User: The target is a DUF309 domain-containing protein from Planococcaceae: MHLANHEAFQAYFYHYLVTEDYFECHEVLEELWKEVAPRDKSHLLVAFILVATSMYHWRRGNTKGATKSLTKALVLLEINASEVDSYVDSKKLEQQIQSKLIDISNEEAFSPVVFIVTSGTLAAAIEQFPEKQQVTDALIHRHTLRDRTEVIEARKQALHKRQR

The starting design is this nanobody: QVQLQESGGGLVQPGGSLTLSCAASGYDFEDYLSGWFRQAPGKENEGVAAIHGFLDRITYADSVKGRFTISRDNAKDTVYLRMNSLKPEDTAIYYCASGYSARFTPEGMNYWGQGTQVTVSS

Predicted complex (target, then binder):
């Protein structure tokens, strides 16, 4: 299964790029890794987990932990480069990480690694992620049917306008 | 500040042995790619042996397999190269190097020692 279709992989990029919640990035992707590649410490999912772990440490001022995690991430990205290229620009990611490792060693201010998402499926899923979560929350919460009906009807009207 | 300092070079007869040491300061070898390059006069820099603790991987150049052994002592932040059955062709300046990349090439190394001379001659 292509990882761009996995909700946890989509959530990782949403939280990484949009909310900058690196702890949540680690949590959602570690759960996916345990499901699809348990105990495979060289899997590309571990590489993405370690990028988020590094940003978590760096932002909190733990430069030793940040360097350690990001160095491991770089290694795993390099050995998985062809598969990583399915989701992000792997060459630019590696170059940026090497630059960030130098920045950390020079005690520069926090500046996160930025992914260049190259998968159209993944990019679209990240953009739609808040709407997907709100619909799920509405189904869980005791919301009035009137509120749901209004949202559904508005979407139907918008869809009919576009089909011409 | 990261510094790598080699020691243990010298003059030795063919068939002899030497052990090179590379001590790090300001740098922890535990999770990094570290190893030895060598350069003879008029020749390109050649990767000799590399060790990567995170990947649990050791590699050797074909020309030194079975004769050289790389090892690491993380408590002392030191990498060693034990060189046995030395040949005149092993004569070179030996450089300790380390880097963040998994690629053991001169371009992939971020830190270099100043080098130590090994001369194998009668």
């Amino acid at each position: 299964m292509h990882l761009a279709n996995h909700e946890a992989f989509q959530a990782y990029f949403y939280h990484y790029l949009v909310t900058e919640d690196y702890f949540e990035c680690h949590e959602v992707l570690e759960e996916l890794w345990k499901e699809v590649a348990p105990r495979d410490k060289s899997h590309l999912l571990v590489a993405f987990i370690l990028v988020a772990t590094s940003m978590y440490h760096w932002r909190r001022g733990n430069t030793k932990g940040a360097t350690k995690s990001l160095t491991k991430a770089l290694v795993l990205l390099e050995i998985n480069a062809s598969e990583v290229d399915s989701y992000v620009d792997s060459k630019k990611l590696e170059q940026q990480i090497q630059s960030k490792l130098i920045d950390i060693s020079n005690e520069e201010a926090f500046s996160p690694v930025v992914f260049i998402v190259t998968s159209g499926t993944l990019a679209a899923a990240i953009e739609q992620f808040p709407e997907k979560q709100q619909v799920t929350d509405a189904l869980i919460h005791r919301h009035t049917l009137r509120d749901r009906t209004e949202v559904i009807e508005a979407r139907k009207q918008a869809l009919h306008k576009r089909q011409r | 500040q990261v510094q790598l300092q080699e020691s243990g070079g010298g003059l030795v007869q063919p068939g002899g042995s030497l052990t090179l040491s590379c001590a790090a300061s300001g740098y922890d070898f535990e999770d990094y790619l570290s190893g030895w390059f060598r350069q003879a006069p008029g020749k390109e820099n050649e990767g000799v042996a590399a060790i990567h603790g995170f990947l649990d991987r050791i590699t050797y150049a074909d020309s030194v397999k079975g004769r050289f052994t790389i090892s690491r002592d993380n408590a002392k932040d030191t990498v060693y190269l034990r060189m046995n059955s030395l040949k005149p062709e092993d004569t070179a300046i030996y450089y300790c190097a380390s880097g963040y990349s998994a690629r053991f090439t001169p371009e992939g190394m971020n830190y270099w020692g100043q080098g130590t001379q090994v001369t194998v001659s009668s």

How does it sit on the target?

Model: It lies against a helical surface. Numbering is sequential along each chain, not by an antibody scheme. In CDR1, Asp31 forms a salt bridge with target Lys68, and Tyr32 rests on target Thr71. In CDR2, His52, Phe54 and Leu55 gather around target Val75. In CDR3, Tyr100 meets target Thr71 and Leu101, while Ser101, Ala102 and Arg103 converge on target Glu78. All structures and changes in binding described here are computed estimates, not measurements.

User: Call the best design so far the template. Is binding lost with Leu55→Phe + Ala102→Leu?

Model: Yes, predicted binding declines sharply. Both original residues touch target Val75, and the Ala102 backbone hydrogen-bonds to target Glu78. Larger side chains may crowd this patch, but the variant has no reliable pose to confirm that.

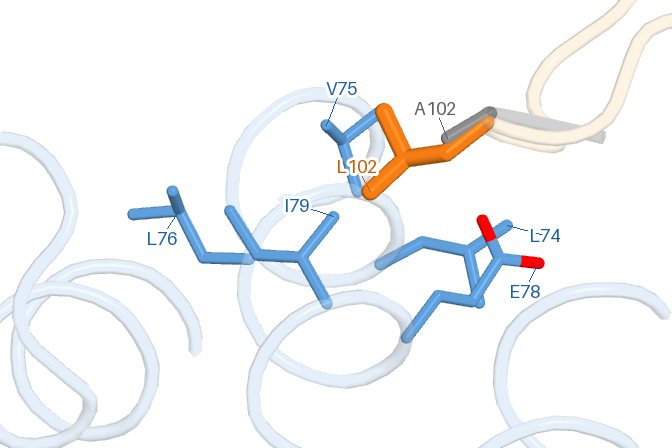
Ala102→Leu overlaid on the template's pose, with the old side chain gray, the new one orange and target residues, including Val75 and Glu78, blue. Here and below, any dashes link polar atoms that lie close in one sampled model; the text counts only contacts that most of the models share.

User: For Ser101→Met + Arg103→Leu, which way does binding move?

Model: Steeply downward, in the prediction. Ser101 hydrogen-bonds to target Glu78, and Arg103 forms salt bridges with target Glu78 and Glu94. Hydrophobic side chains can do neither, which may explain why no convincing pose emerges.

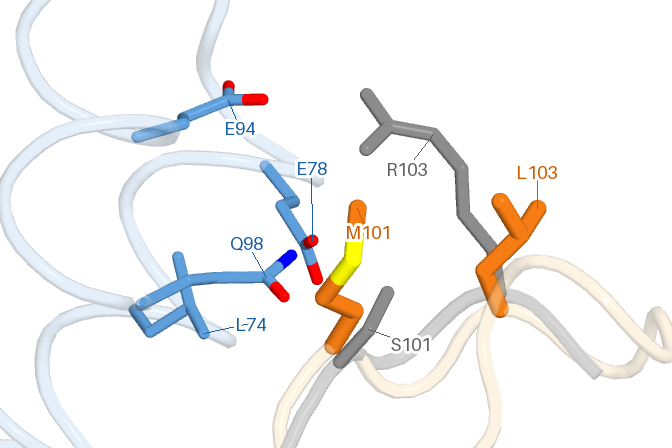
Ser101→Met + Arg103→Leu overlaid on the template's pose, near target Glu78 and Glu94.

User: Should I expect Asp28→Leu to boost binding?

Model: Yes, a boost is predicted, and this becomes the template. Neither residue at this CDR1 position keeps a steady hold on the target, but neighboring Phe29 gains contact with target Lys68. The benefit may be indirect, through how the loop settles.

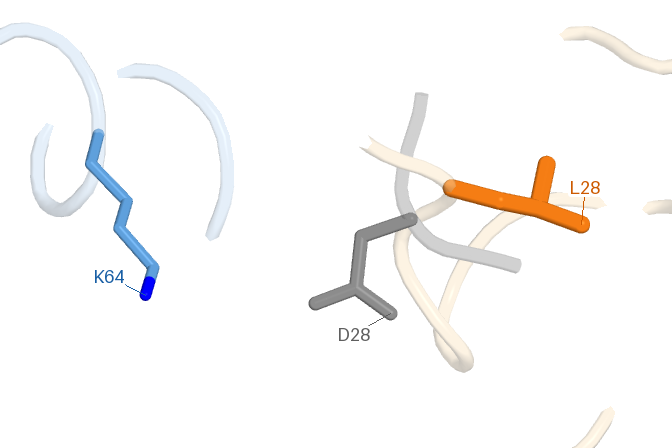
Asp28→Leu, with target Lys64.

User: Suppose Phe54→Ile + Arg103→His were present. Would this be a poorer binder?

Model: Yes, it is predicted to be far poorer. The template's Phe54 lies against target Lys72, Val75 and Leu76, whereas the variant cannot be placed reliably. Histidine, shorter than arginine and mostly neutral, probably cannot keep both salt bridges, though this trial does not separate the substitutions.

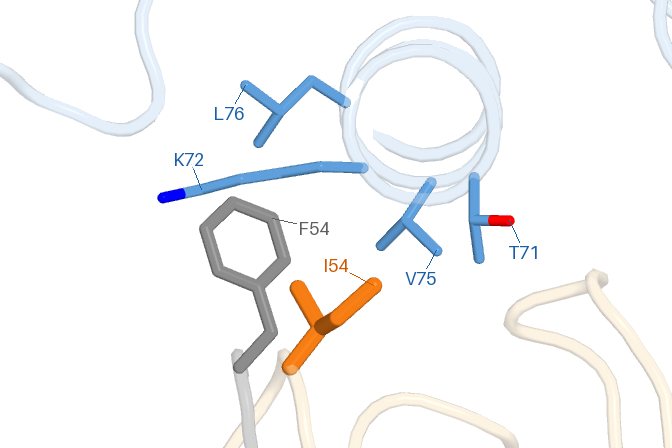
Phe54→Ile, with target Lys72, Val75 and Leu76.

User: Is binding impaired by Phe29→Tyr + Arg103→Asn?

Model: Yes, modelled binding is badly impaired. Tyrosine adds a hydroxyl to a ring that touches target Thr67 and Lys68, and asparagine lacks arginine's reach and charge. With no dependable pose, lost pairing with the target glutamates is only a plausible explanation.

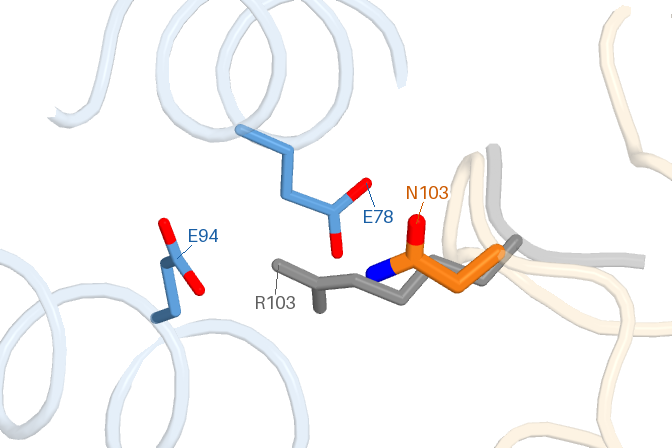
Arg103→Asn, with target Glu78 and Glu94.

User: Is binding preserved with Gly108→Gln + Tyr111→Phe?

Model: Preserved and improved, by the prediction, so both CDR3 substitutions join the template. Gly108 has no stable target contact, while the amide-bearing Gln108 hydrogen-bonds to target Gln98. Position 111 makes no lasting contact either way, and binder Phe29 loses its contact with target Lys68. The new bond may explain the gain, but neither substitution is tested alone.

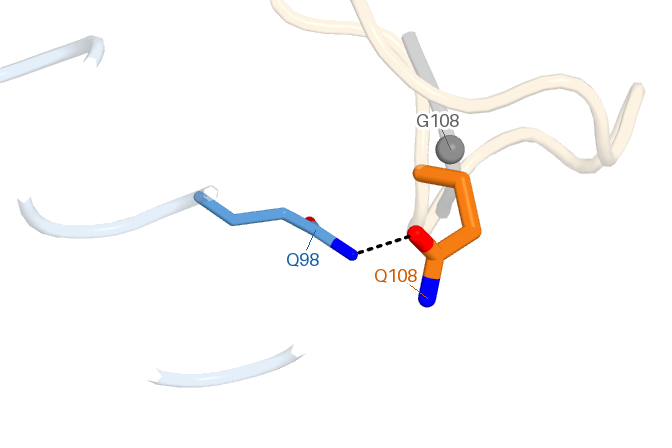
Gly108→Gln, with target Gln98.

User: Is binding lost with Phe54→Leu + Ala102→Glu?

Model: Yes, predicted binding declines, and the pose changes. Position 54 leaves the patch around target Val75 for target Lys68. Position 102 trades target Val75 and Glu78 for a salt bridge with target Arg60 and a hydrogen bond to target Asn62. Repulsion between the new glutamate and target Glu78 may encourage the move.

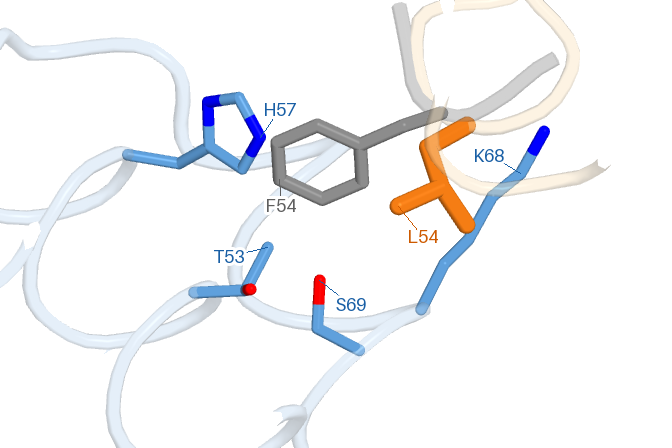
Phe54→Leu, with the template overlaid on the new pose near target His57 and Lys68.

User: What is the direction of any change with Tyr100→Leu + Ala102→Lys?

Model: Downward: computed binding deteriorates greatly. The variant removes the ring resting on target Leu101 and puts a long, charged side chain where alanine fits against target Val75. Either could disturb CDR3, and there is no trustworthy pose to tell which.

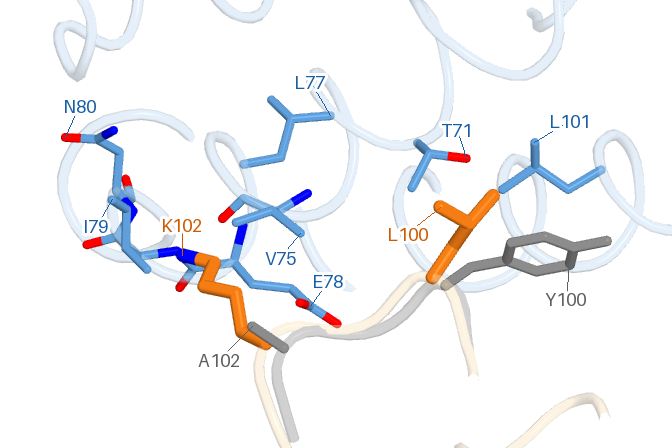
Tyr100→Leu + Ala102→Lys overlaid on the template's pose, near target Val75, Glu78 and Leu101.

User: Should I expect a boost from Phe54→Ser + Ser101→Tyr?

Model: No, expect a steep decline. Serine offers little to cover the hydrophobic patch at target Val75, and tyrosine may be too long to reproduce Ser101's hydrogen bond to target Glu78. Both are inferences, as the variant's placement is uncertain.

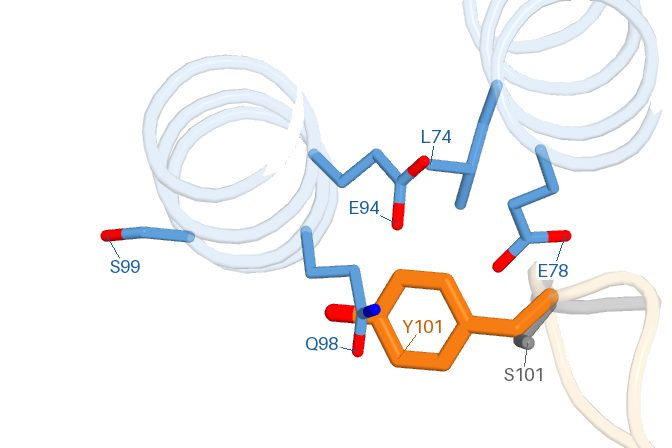
Ser101→Tyr overlaid on the template's pose, near target Leu74, Glu78 and Gln98.

User: Would Asp31→Glu + Arg103→Asn make a poorer binder?

Model: Yes, a much poorer one is predicted, with no settled pose. Glutamate keeps the charge that pairs Asp31 with target Lys68, though its length could matter. Suspicion falls mainly on asparagine, which again removes the charge facing target Glu78 and Glu94.

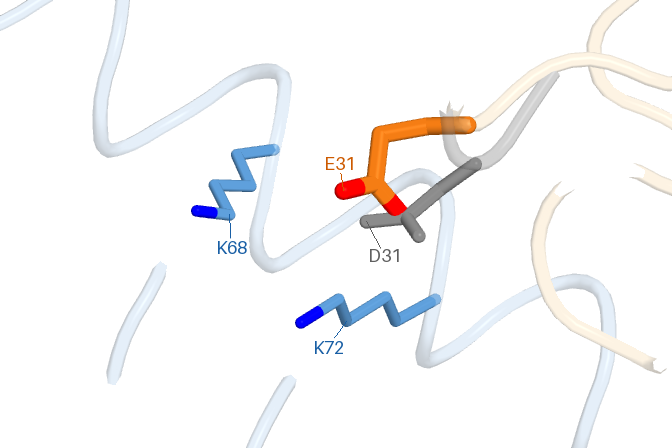
Asp31→Glu, with target Lys68 and Lys72.

User: Does Leu55→Phe + Tyr100→Lys impair binding?

Model: Yes, severely, according to the prediction. A rigid ring may fit target Val75 less well than leucine does, and lysine puts a charge where tyrosine covers hydrophobic target Leu101. The new contacts cannot be assigned with confidence.

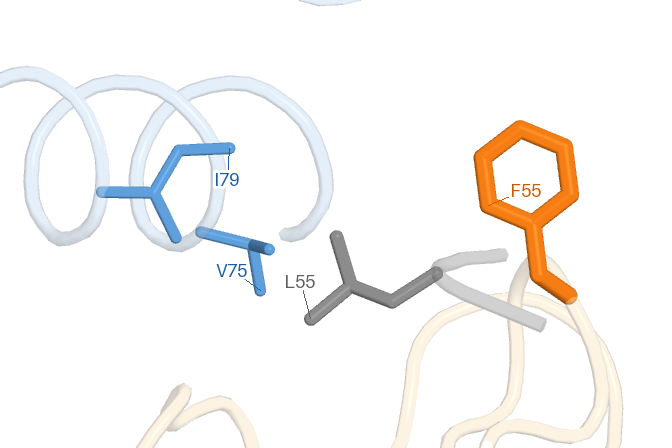
Leu55→Phe overlaid on the template's pose, near target Val75 and Ile79.

User: Is binding preserved with Phe54→Pro + Leu55→Arg?

Model: No, predicted binding is greatly reduced, and no clear pose remains. Both originals give target Val75 hydrophobic cover. Proline may distort CDR2, while arginine brings a charge to a nonpolar patch.

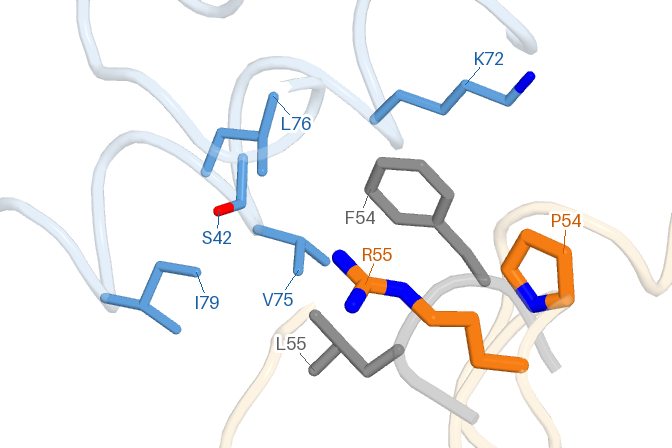
Phe54→Pro + Leu55→Arg overlaid on the template's pose, near target Lys72, Val75 and Ile79.

User: Is binding lost with Asp31→Ser + Arg103→Lys?

Model: Yes, computed binding declines. Ser31 touches target Thr71 in place of the salt bridge to target Lys68. Lys103 stays positive but only grazes target Glu78 and Glu94, suggesting that arginine's reach and broad guanidinium group matter alongside its charge.

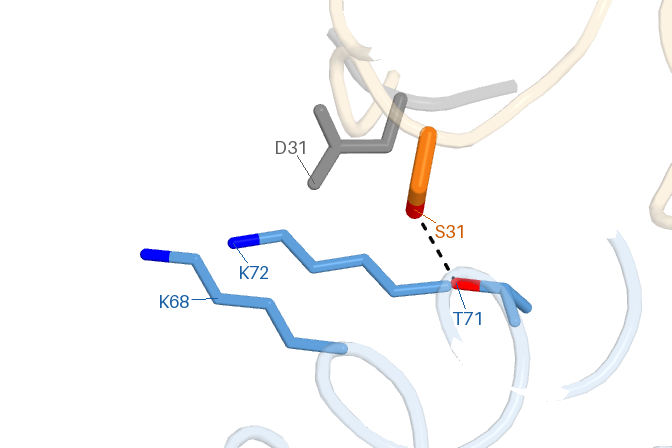
Asp31→Ser, with target Lys68 and Thr71.

User: Which way does binding go with Phe54→Met + Arg103→Trp?

Model: Downward, in the prediction. Met54 keeps phenylalanine's partners, while Trp103 lies against target Glu78 without either salt bridge. Binder Ala102 shifts its packing from target Val75 to Glu78, and binder Asn110 gains a hydrogen bond to target Gln98, apparently too little to compensate.

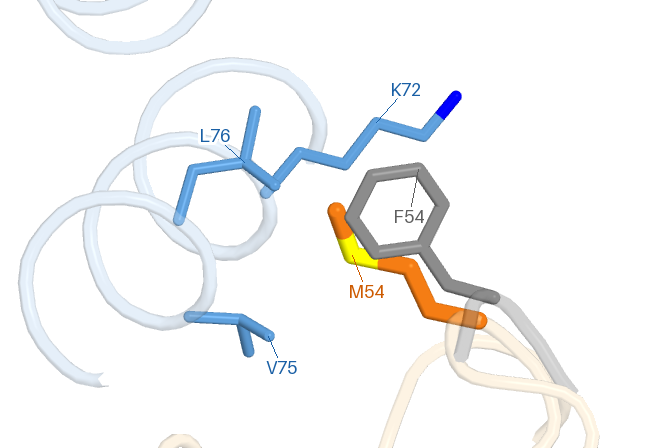
Phe54→Met, with target Lys72, Val75 and Leu76.

User: Is Asp31→Phe + Tyr100→Phe likely to boost binding?

Model: No, expect a decline. Phe31 touches target Lys68 but cannot form aspartate's salt bridge. Phe100 keeps target Leu101 and adds target Ile102. The lost charge pair may outweigh that extra packing, although tyrosine's missing hydroxyl could also count.

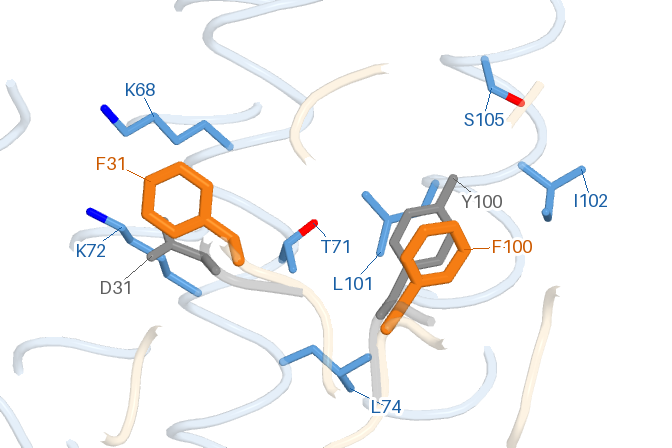
Asp31→Phe + Tyr100→Phe, with target Lys68, Leu101 and Ile102.

User: Suppose Phe29→Trp + Phe54→Ile were present. Would the binder be poorer?

Model: No, it is predicted to be better, and both substitutions are kept. With the larger ring, position 29 moves from target Lys64 and Thr67 to Lys68 and Thr71. Ile54 retains target Lys72 and Val75 and exchanges Leu76 for Thr71, while binder Leu55 gains target Ile79. Neither substitution earns sole credit, but isoleucine's fit here suggests that Arg103→His was the main problem in its earlier pairing.

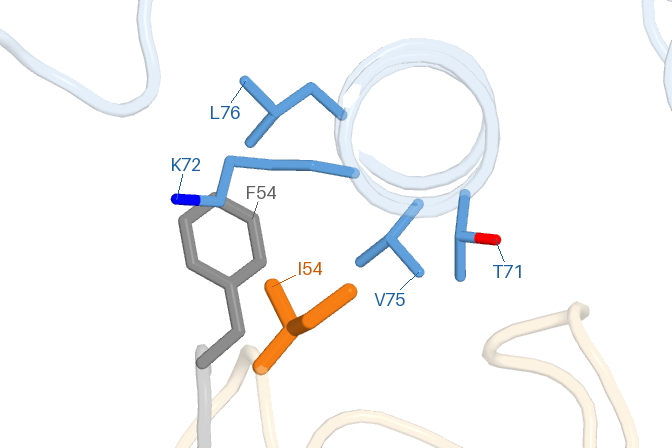
Phe54→Ile, with target Thr71, Lys72 and Val75.

User: Which design is best overall?

Model: The one carrying Asp28→Leu + Phe29→Trp + Phe54→Ile + Gly108→Gln + Tyr111→Phe: QVQLQESGGGLVQPGGSLTLSCAASGYLWEDYLSGWFRQAPGKENEGVAAIHGILDRITYADSVKGRFTISRDNAKDTVYLRMNSLKPEDTAIYYCASGYSARFTPEQMNFWGQGTQVTVSS

It is predicted to bind far better than the start, with moderate confidence in its modelled interface.

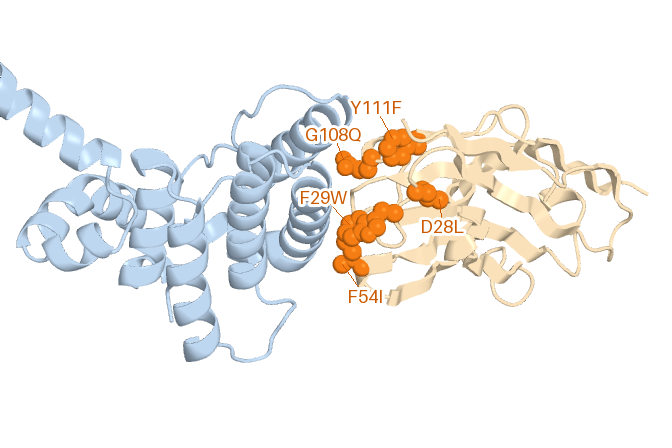
The final complex, with the target pale blue, the binder pale orange and side chains that differ from the start as orange spheres.

User: What does this target want from a binder?

Model: The predictions favor a polar anchor beside hydrophobic packing. In CDR3, Arg103 pairs with target Glu78 and Glu94, while small Ser101 and the Ala102 backbone hydrogen-bond to that same Glu78. Aromatic Tyr100 covers target Leu101, and polar Gln108 reaches target Gln98. In CDR2, aliphatic Ile54 and Leu55 suit the patch around target Val75. In CDR1, aromatic Trp29 and Tyr32 meet target Thr71, and leucine is preferred over aspartate at position 28.

The predictions disfavor replacing Arg103, even with lysine, as well as enlarging positions 101 or 102 and putting polar residues or proline at 54 or 55. Variants that replace Asp31, Leu55 or Tyr100 also fare worse. All these cautions come from paired substitutions, so each position's share remains uncertain.